# Side-chain swaps in a minibinder against a TlpA family protein disulfide reductase

The target was a TlpA family protein disulfide reductase from Bacteroidota: MRKLLLLLLFLLPLHSFSQEKEMYAESILNKKAPVLVVEKWISDIPDTKGKFVLIDFWATWCTTYNLVIPQLNQFKTEFENDLIIIGISDESKRKVDKLIEPKIEYYSAIDSRRKSNKLLKLKALPHCIIIDPYGIVRWEGDPLLKGFELTSDVIKDIIKKYKNPKN

The starting design was a minibinder of 69 residues: MPEFDSLVYFEDDGNIVFELYDNDGNGVGAIYPERVDEFLDKGYIKRVYKRIGDELYEVKDRRKLRELR

In silico complex, binder last:
């Protein structure tokens, strides 16, 4: 009897279990994104005005990049008109340049002094945020986290909802 | 609650890396060294291993991890 009641309570509040996102950084969901400053650009400097911005925090010592980078390359192509993707590593340019495969096909920058890490209080990698054109974080977390994956459908819904905010 | 089966640490290029593995044995992320105590204290990590070459050695006394930082 009490087990059945606990099961019902467990099923109701899926939104309240966003604690998985807090494991990797302090939550800034639906808040103004801080100004993220990078030390240097490996790629060209993107023009993010009027665009959604996906920021991927990664490192060559966190081997999940093998899964995340190809997925982000696909998102870059799929959402070319609406989304700018930026990979930020806290490693030296020399160490990042040693990574031959997979190839990063989106914007890429170095924050070797961990300024962005400290601003976001990053605890673990991988970690992504999506910032809408008005500077508000609309997605955050581990893009590979089972049950909370960052997918094309999630990005489509975010773009649809926040590109022209009547909400 | 215990989202991770194991934390595996090893030396890479003079630094200590702390990798996370899920219950299926897949690498799913890594923890910054200064945050490891938080993950351990919150009970997120079921087991801890040290990796030396290709071998894993279980670390039952987690106080040893604090000495790495």
């Amino acid at each position: 009897m009490r087990k059945l009641l606990l099961l019902l309570l467990f099923l109701l509040p899926l939104h309240s279990f966003s604690q998985e996102k807090e494991m990797y950084a302090e939550s800034i969901l639906n808040k103004k994104a801080p100004v993220l400053v990078v030390e240097k650009w490996i790629s060209d400097i993107p023009d993010t005005k009027g665009k959604f911005v996906l920021i991927d925090f990664w490192a060559t010592w966190c081997t999940t990049y093998n899964l995340v980078i190809p997925q982000l390359n696909q998102f870059k192509t799929e959402f070319e008109n609406d989304l700018i993707i930026i990979g930020i590593s806290d490693e030296s340019k020399r160490k990042v340049d040693k990574l031959i495969e997979p190839k990063i096909e989106y914007y890429s920058a170095i924050d070797s002094r961990r300024k962005s890490n400290k601003l976001l209080k990053l605890k673990a990698l991988p970690h992504c945020i999506i910032i809408d054109p008005y500077g508000i974080v609309r997605w955050e977390g581990d893009p590979l986290l089972k049950g909370f994956e960052l997918t094309s459908d999630v990005i489509k819904d975010i773009i649809k909802k926040y590109k022209n905010p009547k909400n | 609650m215990p989202e991770f089966d194991s934390l595996v640490y090893f030396e890479d290029d003079g630094n200590i890396v702390f990798e996370l593995y899920d219950n299926d044995g897949n690498g799913v992320g890594a923890i910054y060294p200064e945050r490891v105590d938080e993950f351990l204290d919150k009970g997120y990590i079921k087991r801890v291993y040290k990796r030396i070459g290709d071998e894993l050695y279980e670390v039952k006394d987690r106080r040893k991890l604090r000495e790495l930082r």

All structures and binding outcomes described here came from computation, and none was measured.

The site on the target consisted largely of loops, one carrying W61 and C62 and another running from L122 to P126, with the helical residue M23 to one side. Binder A30, on the third strand, rested against target W61 and C62 and formed a backbone hydrogen bond with L125. Binder Y32, in the following loop, lay among target W61, R114, N117 and L122 to L125, with a hydrogen bond to D90 and a backbone one to K123.

The binder's first helix placed R35, E38, F39 and K42 around target K123, while binder F4, F39 and Y44 met target M23. Salt bridges joined binder D12 and D13 to target K95, binder E34 to target R114, and binder E38 to target K123.

A script chose the swaps. Each mutant was made from, and compared with, the best design so far, called the incumbent.

## The binder's strands and loops facing target W61 and K123

The first mutant combined V17Y with Y32R, and the prediction, in short, was worse binding. Binder V17 and Y32 had both touched target W61, and Y32 had also reached R114 and K123. Arginine would bring a positive charge between those basic residues, and tyrosine would add bulk beside W61. The mutant could not be placed reliably on the target, however, and the two effects could not be separated. The starting design remained the incumbent.

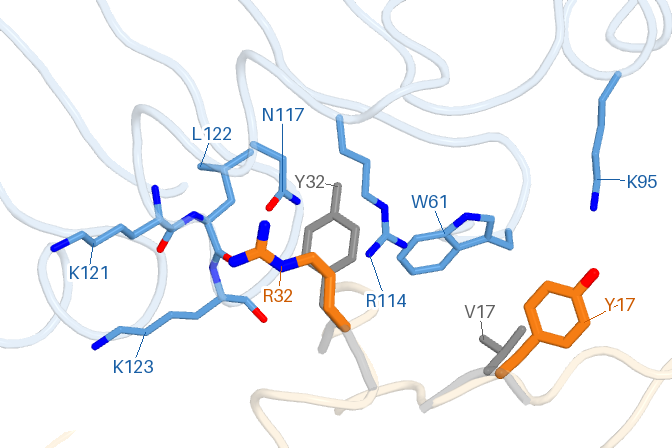
Y32R and V17Y are laid onto the earlier design's pose near target W61, R114 and K123, with old side chains in gray, new ones in orange and target residues in blue. The close-ups each come from a single predicted structure, whose polar contacts are dashed; the text goes by what most predictions agree on, which may be fewer bonds.

When introduced into the binder, A30D was predicted to impair binding. The alanine's methyl group had sat against target W61 and C62, and with aspartate no dependable binding arrangement emerged. A carboxylate is costly to remove from water, and burying one here may have disturbed the backbone hydrogen bond to target L125.

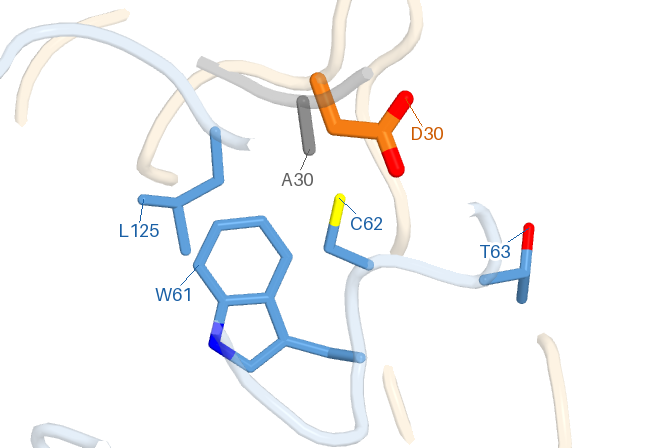
Binder A30D is shown with target W61, C62, T63 and L125.

For the mutant carrying D13Y and F39K, computed affinity decreased. Binder D13 had paired with target K95, and binder F39 had leaned on target M23 and K123. The new contacts were uncertain, but tyrosine cannot form a salt bridge, and lysine would replace a hydrophobic ring with a positive charge near K123. Either change could have been responsible.

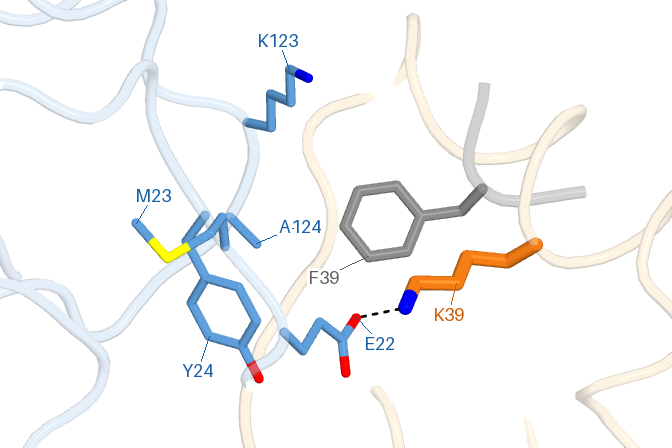
Binder F39K is shown near target M23, Y24, K123 and A124.

A30L made the design bind worse in the model. Leucine is nonpolar like alanine and might have suited target W61 and C62, yet the mutant had no well-defined position on the target. This suggested a limit on size: where two backbones approach closely enough to hydrogen-bond, little room may remain for a branched side chain.

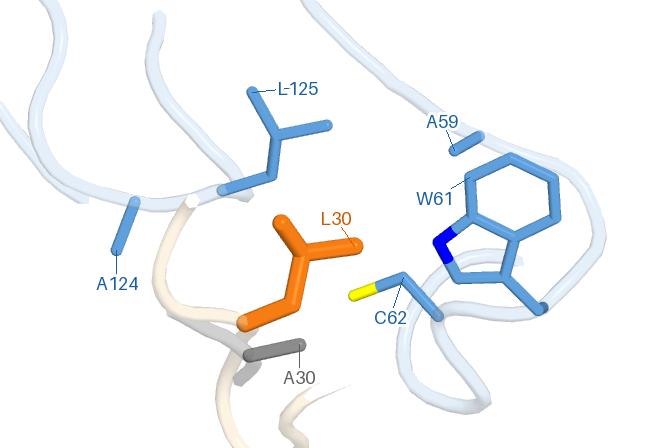
Binder A30L is shown among target A59, W61, C62 and L125.

The verdict on A30M was likely worse binding. Methionine is unbranched and can often adapt to spaces that exclude leucine, but no trustworthy complex was obtained. Flexibility apparently did not make up for the added length where alanine had met target W61 and C62.

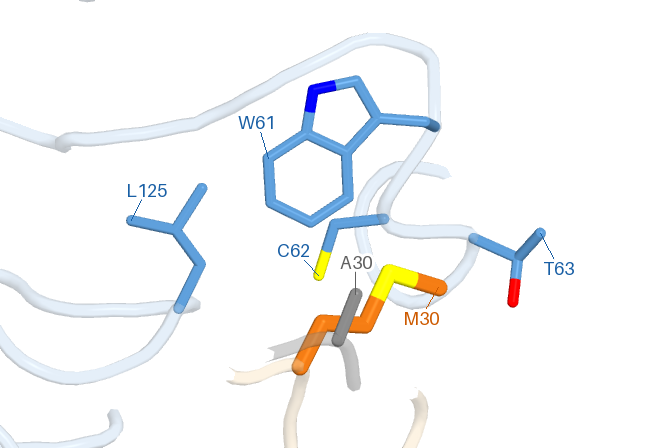
Binder A30M appears beside target W61, C62, T63 and L125.

Introducing Y32F had essentially no effect on predicted binding. Phenylalanine kept the contacts with target L122, K123 and L125 and the backbone hydrogen bond to K123. It gave up the hydrogen bond to D90 and the contacts with W61, R114, N117 and A124.

Elsewhere, binder D12 came against target W61 and near the like-charged E91, binder E19 gained a hydrogen bond to the backbone of target T63, and binder K42 was no longer close to target K123. The tyrosine hydroxyl thus seemed dispensable, although these shifts may have offset its loss. The swap was not carried forward.

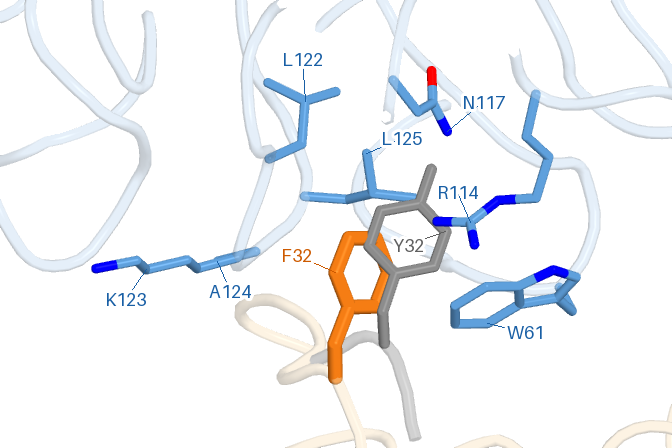
Binder Y32F is shown with target W61, R114, N117 and L122 to L125.

The Y32S mutant's expected affinity decreased. Serine retained a hydroxyl but lacked the ring that had lain along target L122, K123 and L125, and the binder's placement became uncertain. Set beside the phenylalanine result, this pointed to the ring as the more important part of the tyrosine.

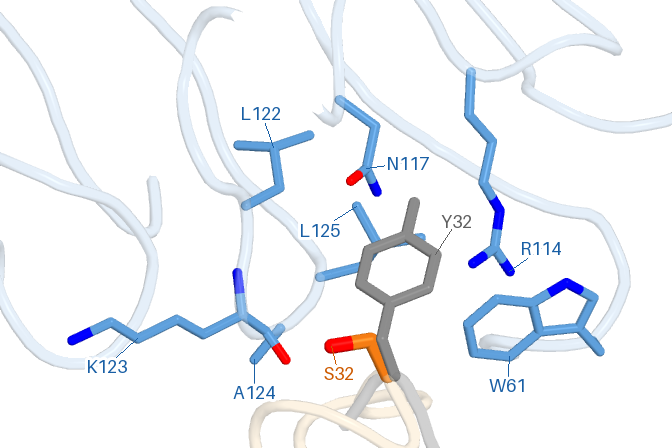
Y32S is laid onto the earlier design's pose among target W61, R114, N117 and L122 to L125.

With A30W, the design was modelled to bind the target worse. Tryptophan could in principle stack with target W61, but no credible complex supported that. More probably, the largest side chain could not fit the space that alanine had occupied beside target W61 and C62.

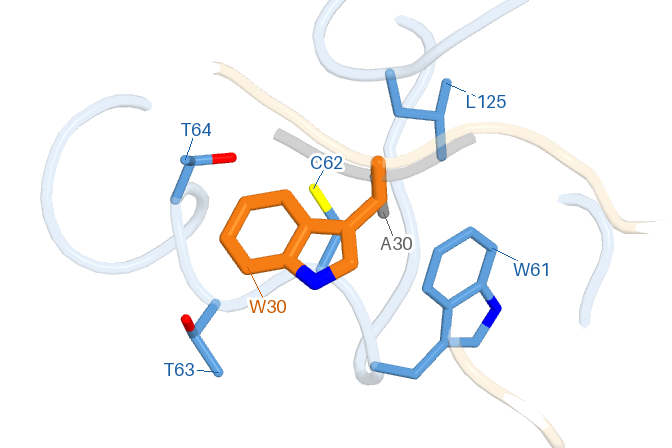
Binder A30W is shown against target W61, C62, T63, T64 and L125.

For V28L together with Y32R, the short answer was likely worse binding. Binder V28 had only grazed target Y24, T64, L125, P126 and D142, whereas binder Y32 had been closely engaged. The mutant's contacts could not be established. Loss of the tyrosine was the more plausible cause, though this pair did not isolate it.

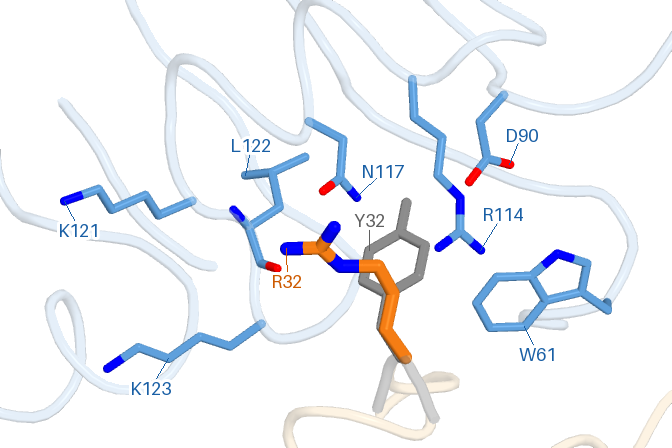
Y32R is overlaid on the earlier design's pose near target W61, D90, R114 and K123.

Introduced together, E38S and F39L impaired predicted binding. Both lay in the binder's first helix, where E38 had formed a salt bridge with target K123 and F39 had touched target M23 and K123. Serine removed the charge and leucine the flat aromatic face. Either loss may have mattered, and the modelled complex was too uncertain to distinguish them.

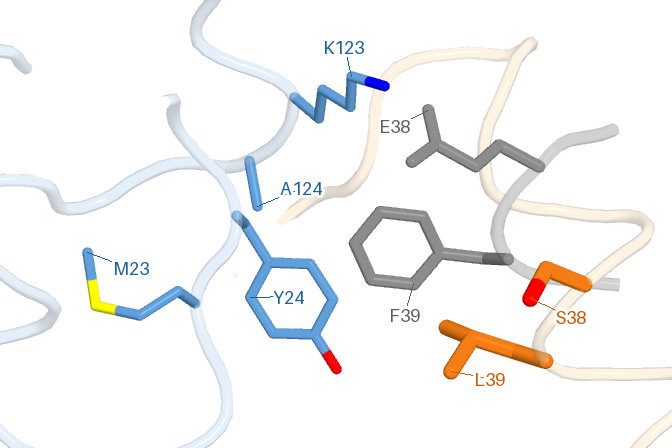
Binder F39L and E38S are shown with target M23, Y24, K123 and A124.

Computed affinity fell for the Y32I mutant. Isoleucine offered a hydrophobic replacement for the tyrosine along target L122 to L125, but no reliable arrangement resulted. Hydrophobicity alone therefore seemed insufficient, perhaps because a short, β-branched side chain lacks the reach and flatness of a ring.

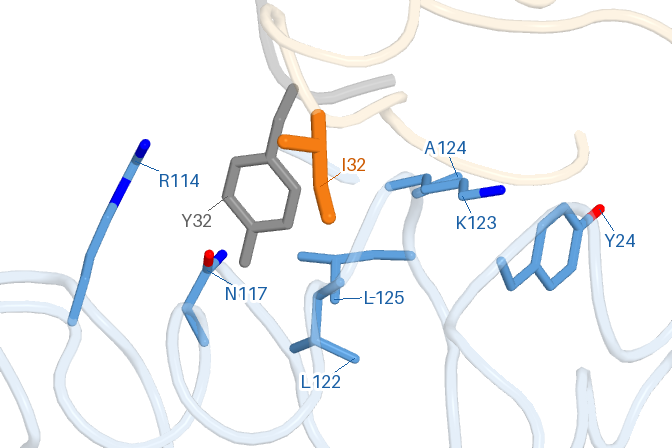
Y32I is laid onto the earlier design's pose beside target R114, N117 and L122 to L125.

Y32R on its own made the design a worse predicted binder. Arginine might have paired with target D90, the tyrosine's hydrogen-bond partner, but it would also have faced target R114 and K123 and supplied no aromatic ring. Its contacts remained unresolved. This swap was sufficient to account for both earlier double mutants containing it, leaving the effects of V17Y and V28L unknown.

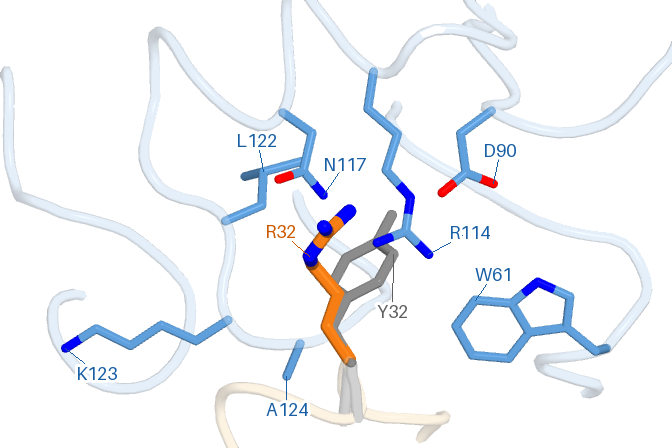
Y32R is superimposed on the earlier design's pose with target W61, D90, R114, N117 and K123.

## The binder's N-terminal loop and strands

The prediction for E3D came down to no real change in binding. Binder E3 had only brushed target M23, and the shorter aspartate held no consistent contact. Exchanging one acid for another at the rim probably altered little, and the swap was not kept.

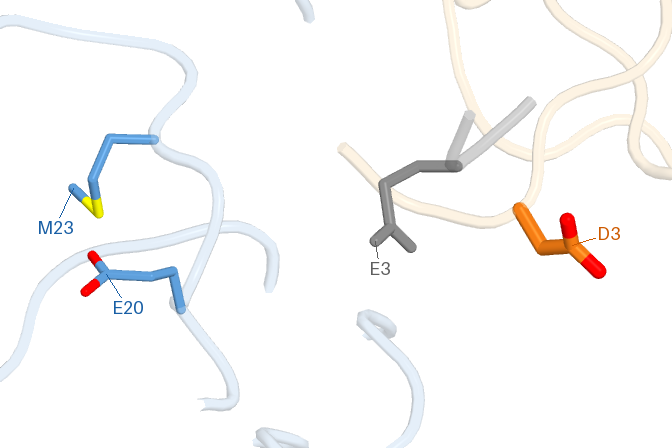
Binder E3D is shown near target E20 and M23.

When D12E and A30D were introduced together, modelled binding was impaired. Glutamate preserved the charge with which binder D12 had engaged target K95, while aspartate again replaced the alanine beside target W61 and C62. The complex was poorly defined. A30D had been unfavorable alone, so nothing could be concluded about D12E. The starting design was still the incumbent.

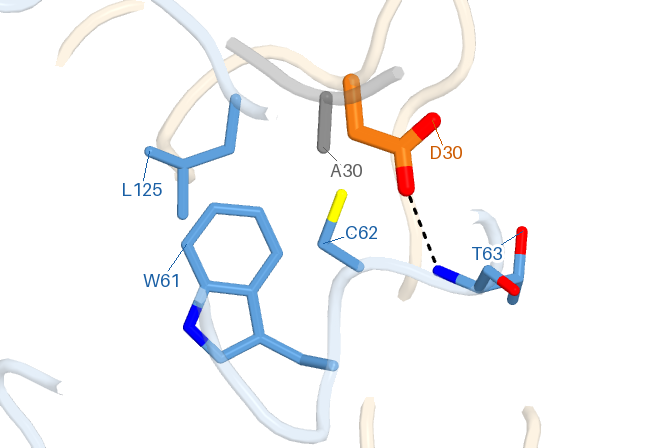
Binder A30D appears with target W61, C62, T63 and L125.

## The binder's first helix at target K123

The R35F mutant's predicted affinity increased greatly, and it became the incumbent. Binder R35 had lain against target K123, and phenylalanine did the same, while binder F39 lost its contact with that lysine.

The unchanged partner did not by itself explain so large a gain, but the chemistry offered a possible reason. Arginine had placed one positive charge beside another. Phenylalanine would remove that repulsion and present a ring suited to both the lysine's hydrocarbon stem and its charged tip.

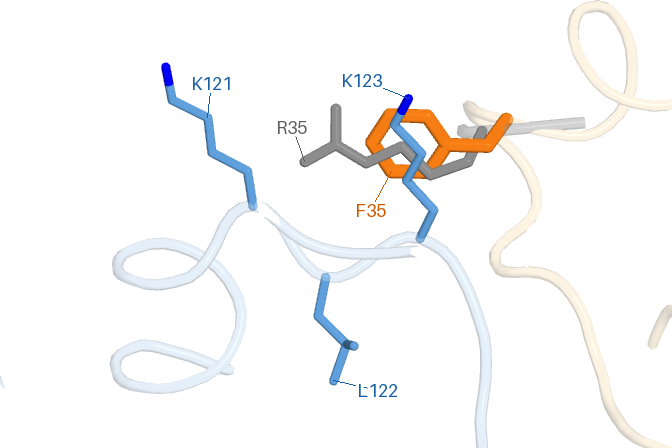
Binder R35F is shown beside target K121, L122 and K123.

## The binder's sheet and the edge at target M23

Added to the R35F incumbent, E3I and A30S made it bind better in the model, and both were carried forward. Binder E3 had made only glancing contact with target K146 in that incumbent, whereas isoleucine settled against target M23, a suitable nonpolar partner. Serine, only slightly larger than alanine, kept the contacts with target W61 and C62 and the backbone hydrogen bond to L125.

Binder F4 also gained contact with target L145, binder L20 met target Y24, and binder D24 formed a salt bridge with target K146. Binder D12 lost its salt bridge to target K95, and binder V17 its contact with target W61. Fuller packing on the M23 side may have supplied the gain, but neither swap was tested alone.

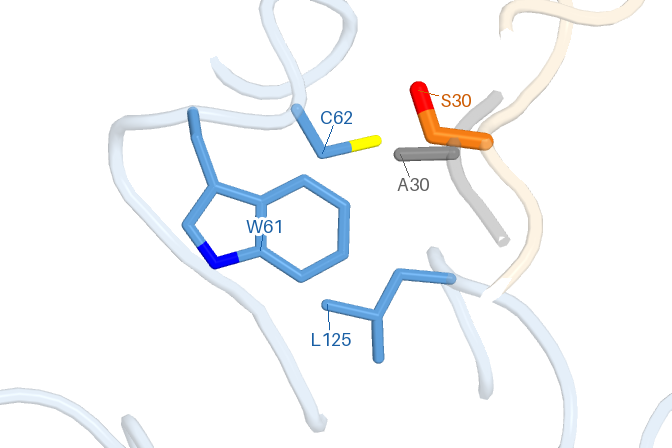
Binder A30S is shown with target W61, C62 and L125.

The outcome for F18Y was likely better binding than the incumbent carrying R35F, E3I and A30S, and the swap was kept. Neither phenylalanine nor tyrosine at this position on the binder's second strand made a persistent contact with the target, so the contacts did not explain the result. An indirect effect on the binder's own structure was possible.

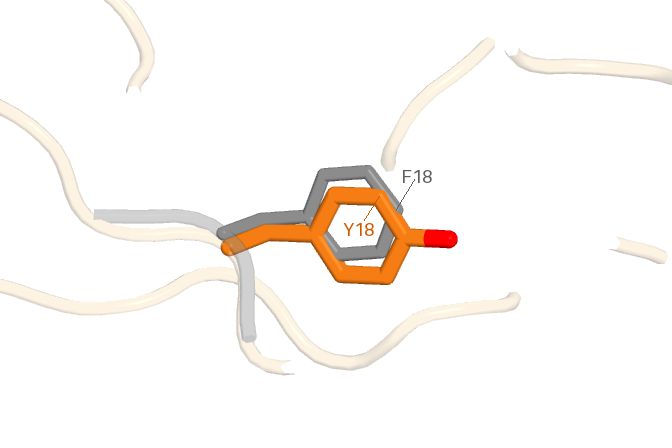
Binder F18Y is shown with no target residue close enough to be drawn.

## The interface as a whole

The best design of the series carried E3I, F18Y, A30S and R35F: MPIFDSLVYFEDDGNIVYELYDNDGNGVGSIYPEFVDEFLDKGYIKRVYKRIGDELYEVKDRRKLRELR

It was predicted to bind far better than the starting design, and its interface was modelled with confidence.

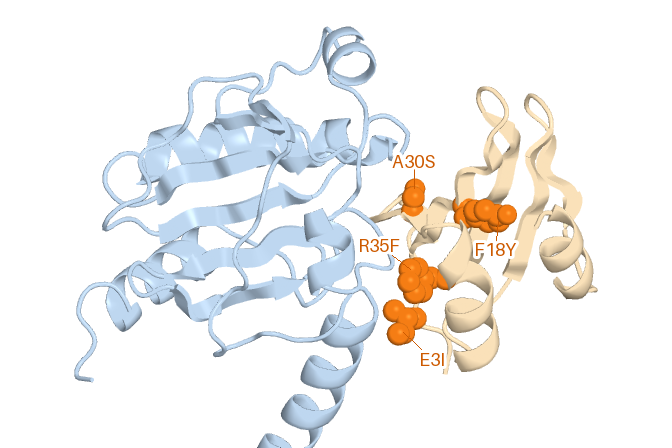
The whole final complex is shown with the target in pale blue, the binder in pale orange and the side chains that differ from the start as orange spheres.

The predictions favored a binder anchored at positions 30 and 32, which formed backbone hydrogen bonds to target L125 and K123. Position 30 called for a small side chain, alanine or serine, against target W61 and C62. Position 32 called for an aromatic ring. Tyrosine there hydrogen-bonded to target D90 and N117 in the final design, although phenylalanine had served about equally well in the starting one.

Around target K123, the predictions strongly favored phenylalanine over arginine at binder position 35, next to the retained salt bridges from binder E38 to K123 and from binder E34 to target R114. Around target M23, Y24 and L145, the favored design presented a hydrophobic group of I3, F4, L20, F39 and Y44, with binder D24 pairing with target K146. These residues were not shown to be individually necessary. Tyrosine was preferred at binder position 18 for no evident interface reason.

The changes to avoid, on these predictions, were bulk or negative charge at binder position 30, a nonaromatic side chain at 32, and arginine at 35 against target K123. Replacing binder F39 also warranted caution, although it was only ever changed alongside another residue.